Q: How can a small protein grip a surface that mixes greasy, polar and charged groups, when every polar group it buries has to give up water?

A: It has to cover nonpolar surface while offering those polar groups new partners. Here the target is a ribonuclease H from Rhizobiaceae, and the binder is an 87-residue minibinder. All structures and binding effects are computed, not measured.

Q: The target sequence is: MTDIFQVYTDGSFDATSRSGGWAIVAFKGDVQIHVASGTTIGSSNNSFEVLSVMRAASWLEAEATGMAAVIWTDSAHVVEGCRRWRFMWRGNGWKRVRSNPHERRRPIPDADVWRELDTLLEHNPLIAIQLCKGHSGISGNEQADAAARSALGLG

The starting binder is: GSKYKIEFDKIKKKVVKEVNQEIRKLKKEGTVSYDEVVKVVTKKLDEGIEIVEKSDSDDKELLKEFYIRLFGKLLDILDEFQEEIEK

Co-folded model of the target and the binder:
């Protein structure tokens, strides 16, 4: 029986207040062993989806170093960023790659979070980032979604 | 040489055009989520990369330029769409 960590993540964002929440729920086997959440001012729903996955990776580095783990997210943005975009972003200094030749090399959205997540994933090659369909009845994902909304005071 | 540059430019334009067409089609069918647009972008990007990687070009700098310019255009489309839905 493989002792694999599974961490479910979700982010939530209220565009009116510009406040967002992130949450992680960690399992070892079938046993829930950790829950964490937080709030901050942010830019978009994507910002909090990325932040939640970065928080999961950070927790795994601290508590499960060198162990196999899966981070579950319902964000295709985060999955594609982890699978492919981060390598291109890293090679381009975490800057936008717009075709405008006039040198407006702005950071990508959420550059600092992506850079930290990239570092964590490079240090922890046994962490896999997987897509989990939101609102699919998967208990860990629903718990993370509820924790992220609760952090914002949405119930 | 220059034959591959012209071909890669055509593939880039085709991918961008098809992404925009698919987004417009989705908008006609109803409300479009950001994740649906990411899936369209990812699918069309993969199709374009496959065509270029199957070419017999060995020009690594041209291939790198193709990736950078195509990714840049597609990420611009995602950013613009995200701004549109967050208004």
């Amino acid at each position: 029986m493989t002792d694999i960590f599974q961490v479910y993540t979700d982010g939530s964002f209220d565009a009116t207040s510009r406040s967002g929440g992130w949450a992680i729920v960690a399992f070892k086997g079938d046993v829930q062993i950790h829950v964490a959440s937080g709030t901050t001012i942010g830019s978009s729903n994507n910002s909090f989806e990325v932040l939640s996955v970065m928080r999961a990776a950070s927790w795994l580095e601290a508590e499960a170093t060198g162990m196999a783990a899966v981070i579950w997210t319902d964000s295709a943005h985060v999955v594609e960023g982890c699978r492919r975009w981060r390598f291109m972003w890293r090679g381009n200094g975490w800057k936008r790659v717009r075709s405008n030749p006039h040198e407006r090399r702005r950071p990508i959205p959420d550059a600092d979070v992506w850079r930290e997540l990239d570092t964590l994933l490079e240090h922890n090659p046994l962490i896999a980032i997987q897509l989990c369909k939101g609102h699919s009845g998967i208990s860990g994902n629903e718990q993370a979604d509820a924790a992220a909304r609760s952090a914002l005071g949405l119930g | 040489g220059s034959k591959y540059k012209i071909e890669f430019d055509k593939i880039k334009k085709k991918v961008v055009k098809e992404v925009n067409q698919e987004i417009r089609k989705l908008k006609k069918e109803g409300t479009v989520s950001y994740d649906e647009v990411v899936k369209v972008v990812t699918k069309k990007l993969d199709e374009g990369i496959e065509i270029v990687e199957k070419s017999d070009s060995d020009d690594k700098e041209l291939l790198k330029e193709f990736y950078i310019r195509l990714f840049g255009k597609l990420l611009d489309i995602l950013d613009e769409f995200q701004e549109e839905i967050e208004k």

Each mutant is compared with the reference, the best design so far. What happens with L45->D in binder helix 2, plus I68->V and G72->D in helix 3?

A: This mutant comes out behind in the prediction. Neither it nor the start has a reliable placement on the target, so contacts cannot explain the difference. The start remains the reference.

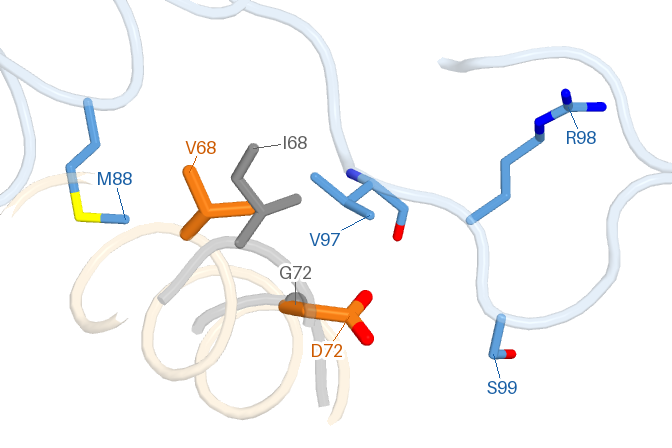
Binder mutations G72->D and I68->V with target M88, V97, R98 and S99, showing old side chains in gray, new ones in orange and target residues in blue. Only one of the repeated predictions is pictured each time, with dashes for its possible hydrogen bonds; the text counts only contacts that most of the models share.

Q: What about T42->S and I49->F, both in helix 2?

A: Predicted binding is greatly improved, and this becomes the reference. A definite pose emerges, in which binder S42 hydrogen-bonds to and rests against target E80, while F49 lies against target R84. A small hydroxyl side chain suits a carboxylate, and an aromatic ring can cover arginine's flat surface, but the credit cannot be divided between them.

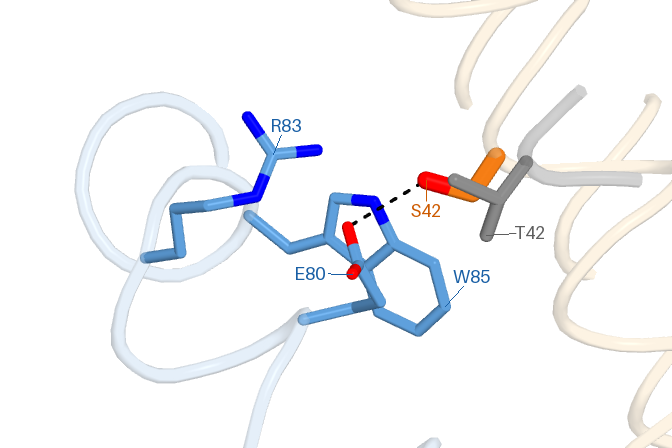
Binder T42->S with target E80, R83 and W85.

Q: And L78->I in helix 3?

A: It is predicted to weaken binding sharply and is dropped. Either side chain touches target W85, but binder D35 loses its hold on target A76, and binder F71 leaves target W89. Branching nearer the backbone may disturb how this reference sits, though the local contact does not explain so large a loss.

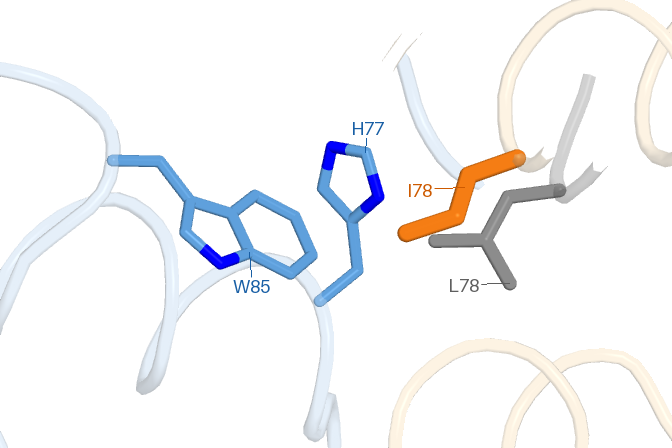
Binder L78->I with target H77 and W85.

Q: What does R69->I, also in helix 3, do?

A: It is expected to enhance affinity and is carried forward. Binder R69 has no lasting target contact, whereas isoleucine grazes target V97, and binder Q82 gains a hydrogen bond to target S44. Since V97 lies between two arginines, removing a positive charge nearby may matter as much as that light touch.

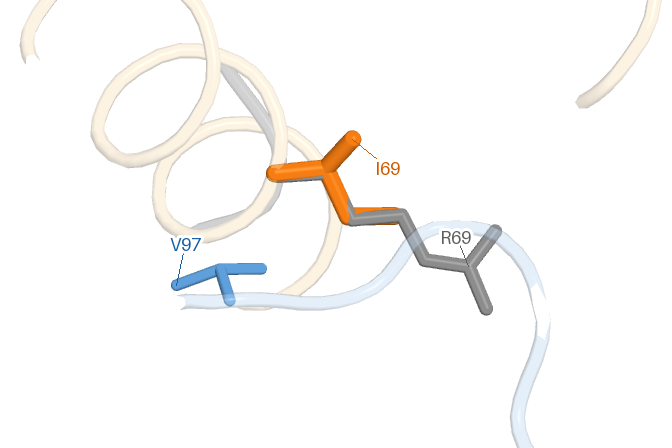
Binder R69->I with target V97.

Q: How do D35->E, S42->K and L45->K fare together in helix 2?

A: They come out far behind in the prediction and are discarded. In the reference, binder D35 bonds to the backbone of target A76, S42 bonds to target E80, and L45 leans on target W85. The mutant has no dependable pose at all. Putting a charge against tryptophan in place of leucine could be costly, but no single mutation is isolated.

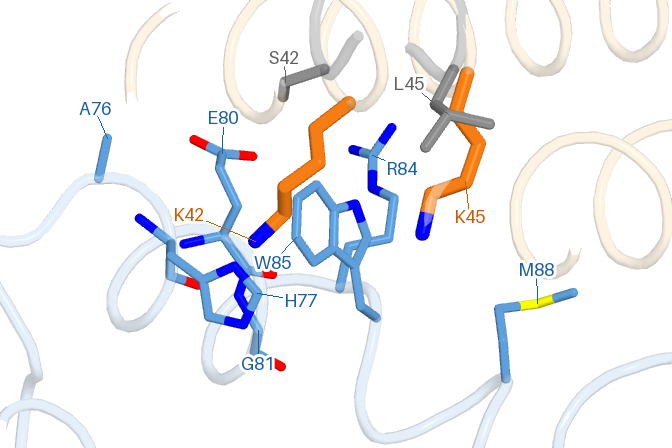
Binder S42->K and L45->K, overlaid on the reference pose, with target E80, R84 and W85.

Q: What of D35->N in helix 2, with G72->N and L75->Q in helix 3?

A: The trio is predicted to strengthen binding and becomes the reference. Binder N35 keeps the backbone hydrogen bond to target A76 and adds one to the backbone of D74. Where G72 only brushed target V97, N72 fits against R96 and V97 and bonds to the V97 backbone. Q75 trades leucine's contact with target W85 for R96, keeping W89.

Amides both donate and accept hydrogen bonds, which plausibly suits these exposed loops, although the credit is collective. Binder I69 also reaches target R98 and S99, and binder D76 forms a salt bridge with R98, while binder Y34 loses its bond to target H77.

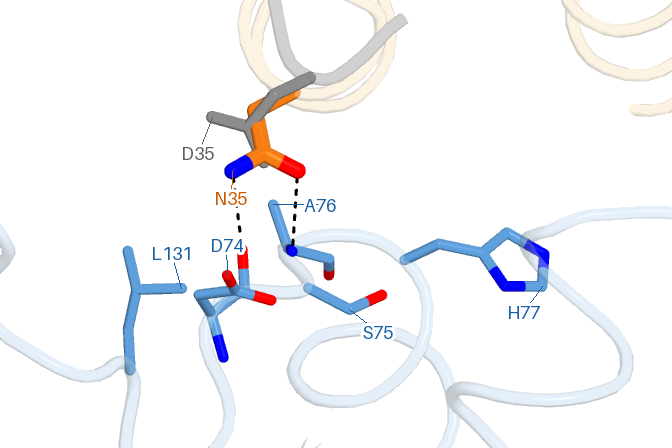
Binder D35->N with target D74, S75, A76 and H77.

Q: How does V38->S in helix 2 compare?

A: Predicted binding is reduced, so valine stays. Binder V38 sits snugly against target A76 and H77, while serine only skims them and W85. Binder Y34 regains its bond to H77, but Q82 loses its bond to the backbone of target N46. The likely cost is the missing nonpolar bulk.

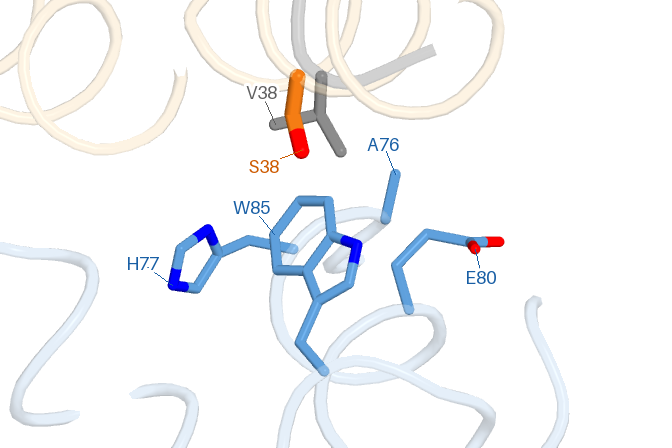
Binder V38->S with target A76, H77, E80 and W85.

Q: And E86->S, at the end of helix 3?

A: Predicted binding is essentially unchanged, and the reference stands. Binder E86 lies against target F13 and S44 and bonds to the N45 backbone, whereas serine makes only glancing contacts there. Binder Y34 and Q82 lose hydrogen bonds too, but V38 picks up target W85 and D79 picks up target P109, which may compensate.

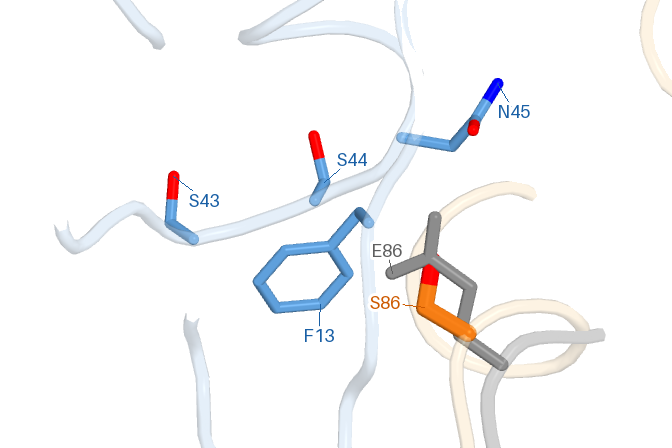
Binder E86->S with target F13, S43, S44 and N45.

Q: What does L78->I do in the present reference?

A: This time it comes out about level in the prediction, and it is not adopted. Position 78 still touches target W85, now joined by binder V38 and S42, while some polar links to target N46 and R96 lapse. The earlier penalty therefore seems to depend on context, perhaps because the interface is now better supported elsewhere.

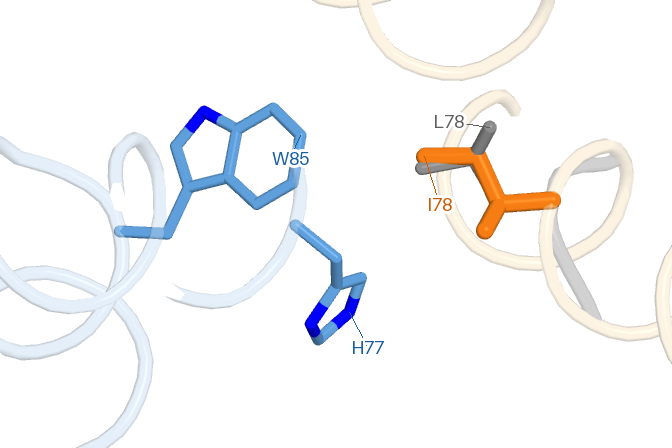
Binder L78->I with target H77 and W85.

Q: What about S42->D and D46->E in helix 2, with D76->N in helix 3?

A: The combination is expected to reduce affinity and is set aside. Binder S42 bonds to target E80 and R83. Aspartate there makes a salt bridge with R83 and a hydrogen bond to W85, but puts negative charge beside E80. Binder E46 behaves like D46, pairing with target R83 and R84 while also near E80. Neutral N76 gives up the salt bridges to target R96 and R98. Repulsion and lost charge pairing are both plausible causes.

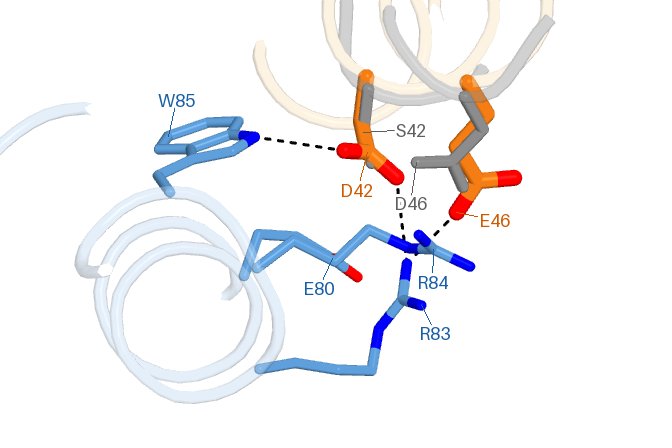
Binder S42->D and D46->E with target E80, R83, R84 and W85.

Q: Next, Y34->M in helix 2 with E65->F in helix 3?

A: The prediction shows no real change, so neither is kept. Binder Y34 bonds to target N46 and lies against N46 and H77, while methionine, lacking the ring and hydroxyl, hardly reaches them. Position 65 has no persistent target contact as either residue, so the new ring apparently finds nothing to cover.

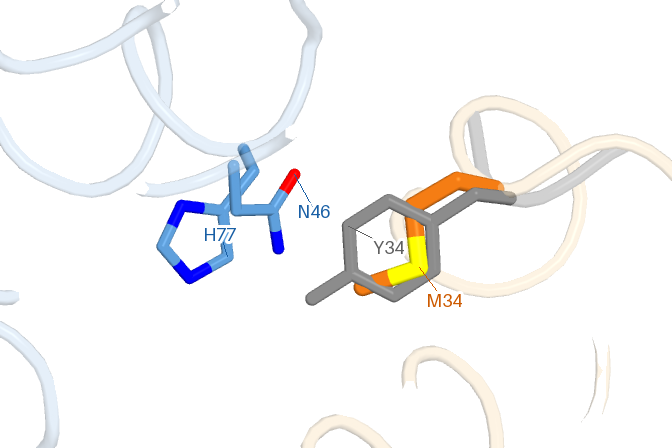
Binder Y34->M with target N46 and H77.

Q: And Q82->D with E86->S, both in helix 3?

A: Expected affinity is about the same, leaving the reference in place. Binder D82 retains glutamine's bonds to target S44 and the N46 backbone, but not the one to the N46 side chain. Here S86 preserves glutamate's contacts with target F13, S44 and N45. Shorter polar residues seem able to serve this patch.

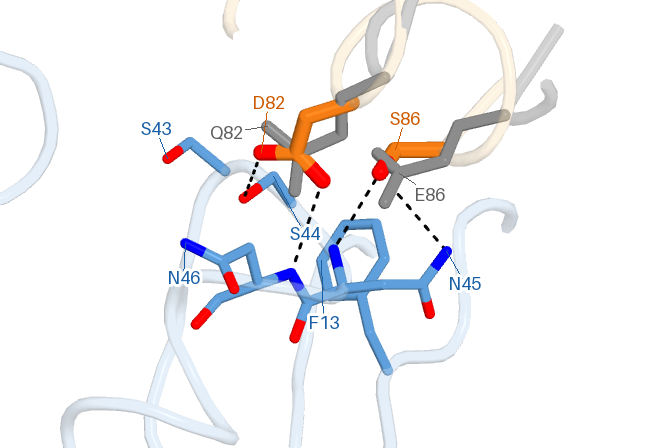
Binder Q82->D and E86->S with target F13, S44, N45 and N46.

Q: What does Y34->M do alone?

A: It too leaves predicted binding much as it is, and is not retained. Methionine again trades tyrosine's hydrogen bond and close fit for faint contact with target N46 and H77, and binder Q82 loses bonds to target S44 and the N46 backbone. These interactions appear dispensable here.

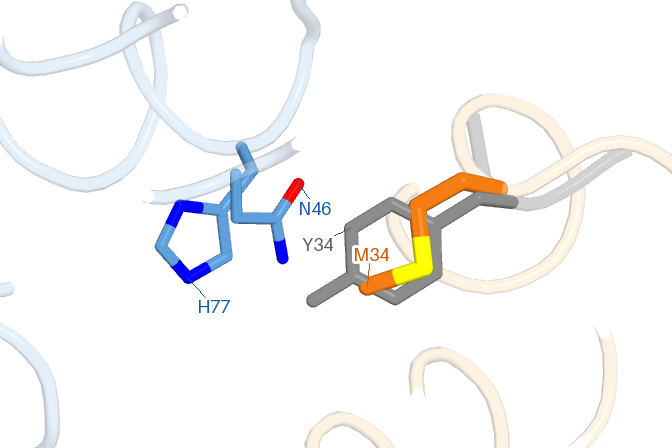
Binder Y34->M with target N46 and H77.

Q: How about I68->Q in helix 3?

A: It comes out roughly even in the prediction, so isoleucine stays. Binder I68 touches target V97, while glutamine touches target M88 instead, and binder I69 slips off target R98. Exchanging one contact for another may explain the tie.

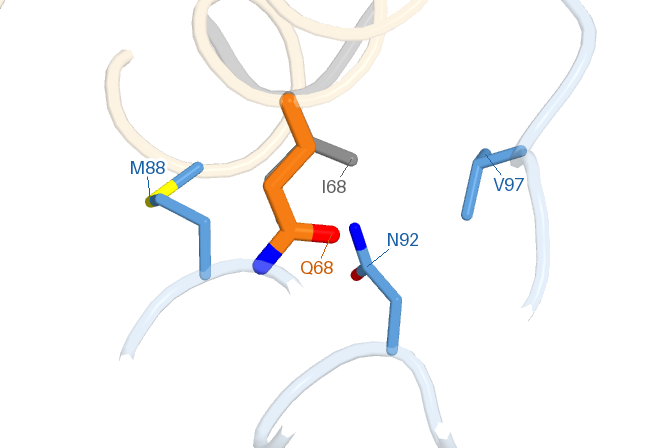
Binder I68->Q with target M88, N92 and V97.

Q: And S42->K in helix 2 with E86->S in helix 3?

A: Predicted binding holds steady, and the reference is kept. Binder K42 replaces serine's hydrogen bonds with a salt bridge to target E80, but brings positive charge close to R83, so attraction and repulsion may cancel. Binder S86 leaves glutamate's partners, and its backbone bonds to target R18. Evidently lysine at 42 need not destroy the pose, at least in this background.

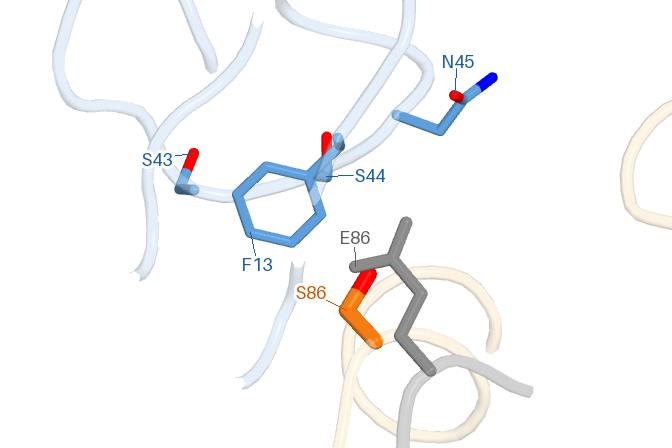
Binder E86->S with target F13, S43, S44 and N45.

Q: What if S42->K is paired with Y34->M in helix 2?

A: Expected affinity again hardly moves, and the pair is not taken up. Binder K42 rests on target E80 near R83, now without a salt bridge, and M34 loses tyrosine's contact with target N46 and only grazes H77. New contacts, including binder V41 against target W85 and a bond from binder Q75 to target W89, may offset the losses.

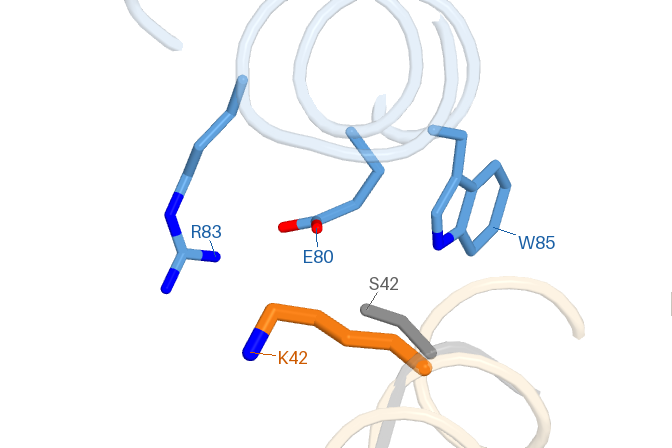
Binder S42->K with target E80, R83 and W85.

Q: Which design is best overall?

A: The one carrying D35->N, T42->S, I49->F, R69->I, G72->N and L75->Q. It is predicted to bind far better than the start, with a confidently modelled interface.

Its sequence is: GSKYKIEFDKIKKKVVKEVNQEIRKLKKEGTVSYNEVVKVVSKKLDEGFEIVEKSDSDDKELLKEFYIILFNKLQDILDEFQEEIEK

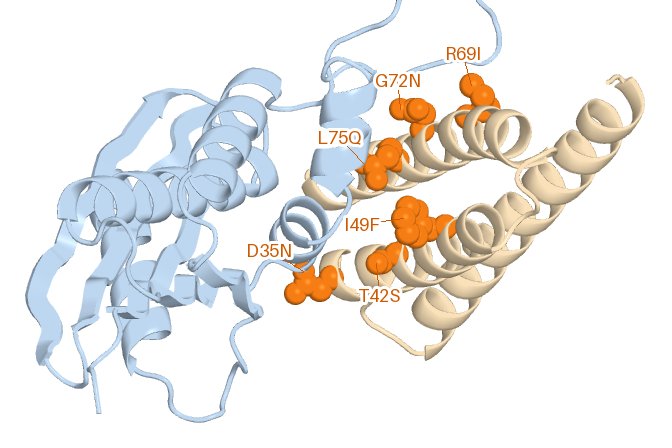
The whole final complex, with the target pale blue, the binder pale orange and side chains that differ from the start as orange spheres.

Q: So what does this target want from a binder?

A: The predictions favor nonpolar cover from helices 2 and 3, surrounded by well-matched polar groups. Binder V38 covers target A76 and H77, while L45, F71 and L78 gather around target W85, with F71 also reaching M88 and W89. Near the target's charged helix, they favor a small hydroxyl at binder 42 together with an aromatic ring at 49, and D46 pairs with target R83 and R84.

For the target's loops, the favored set is amides at binder 35, 72 and 75, the first two bonding to backbone. Isoleucine is preferred to arginine at 69, and acidic D76 and D79 face the arginines of the target's R96 to R98 stretch. Binder positions 34, 65, 68, 82 and 86 tolerate some substitutions in the final background.

The predictions argue against shrinking V38 to serine. Less certainly, because these mutations come in groups, they also discourage a charge at 45, an acid at 42 beside target E80, and neutralizing binder D76.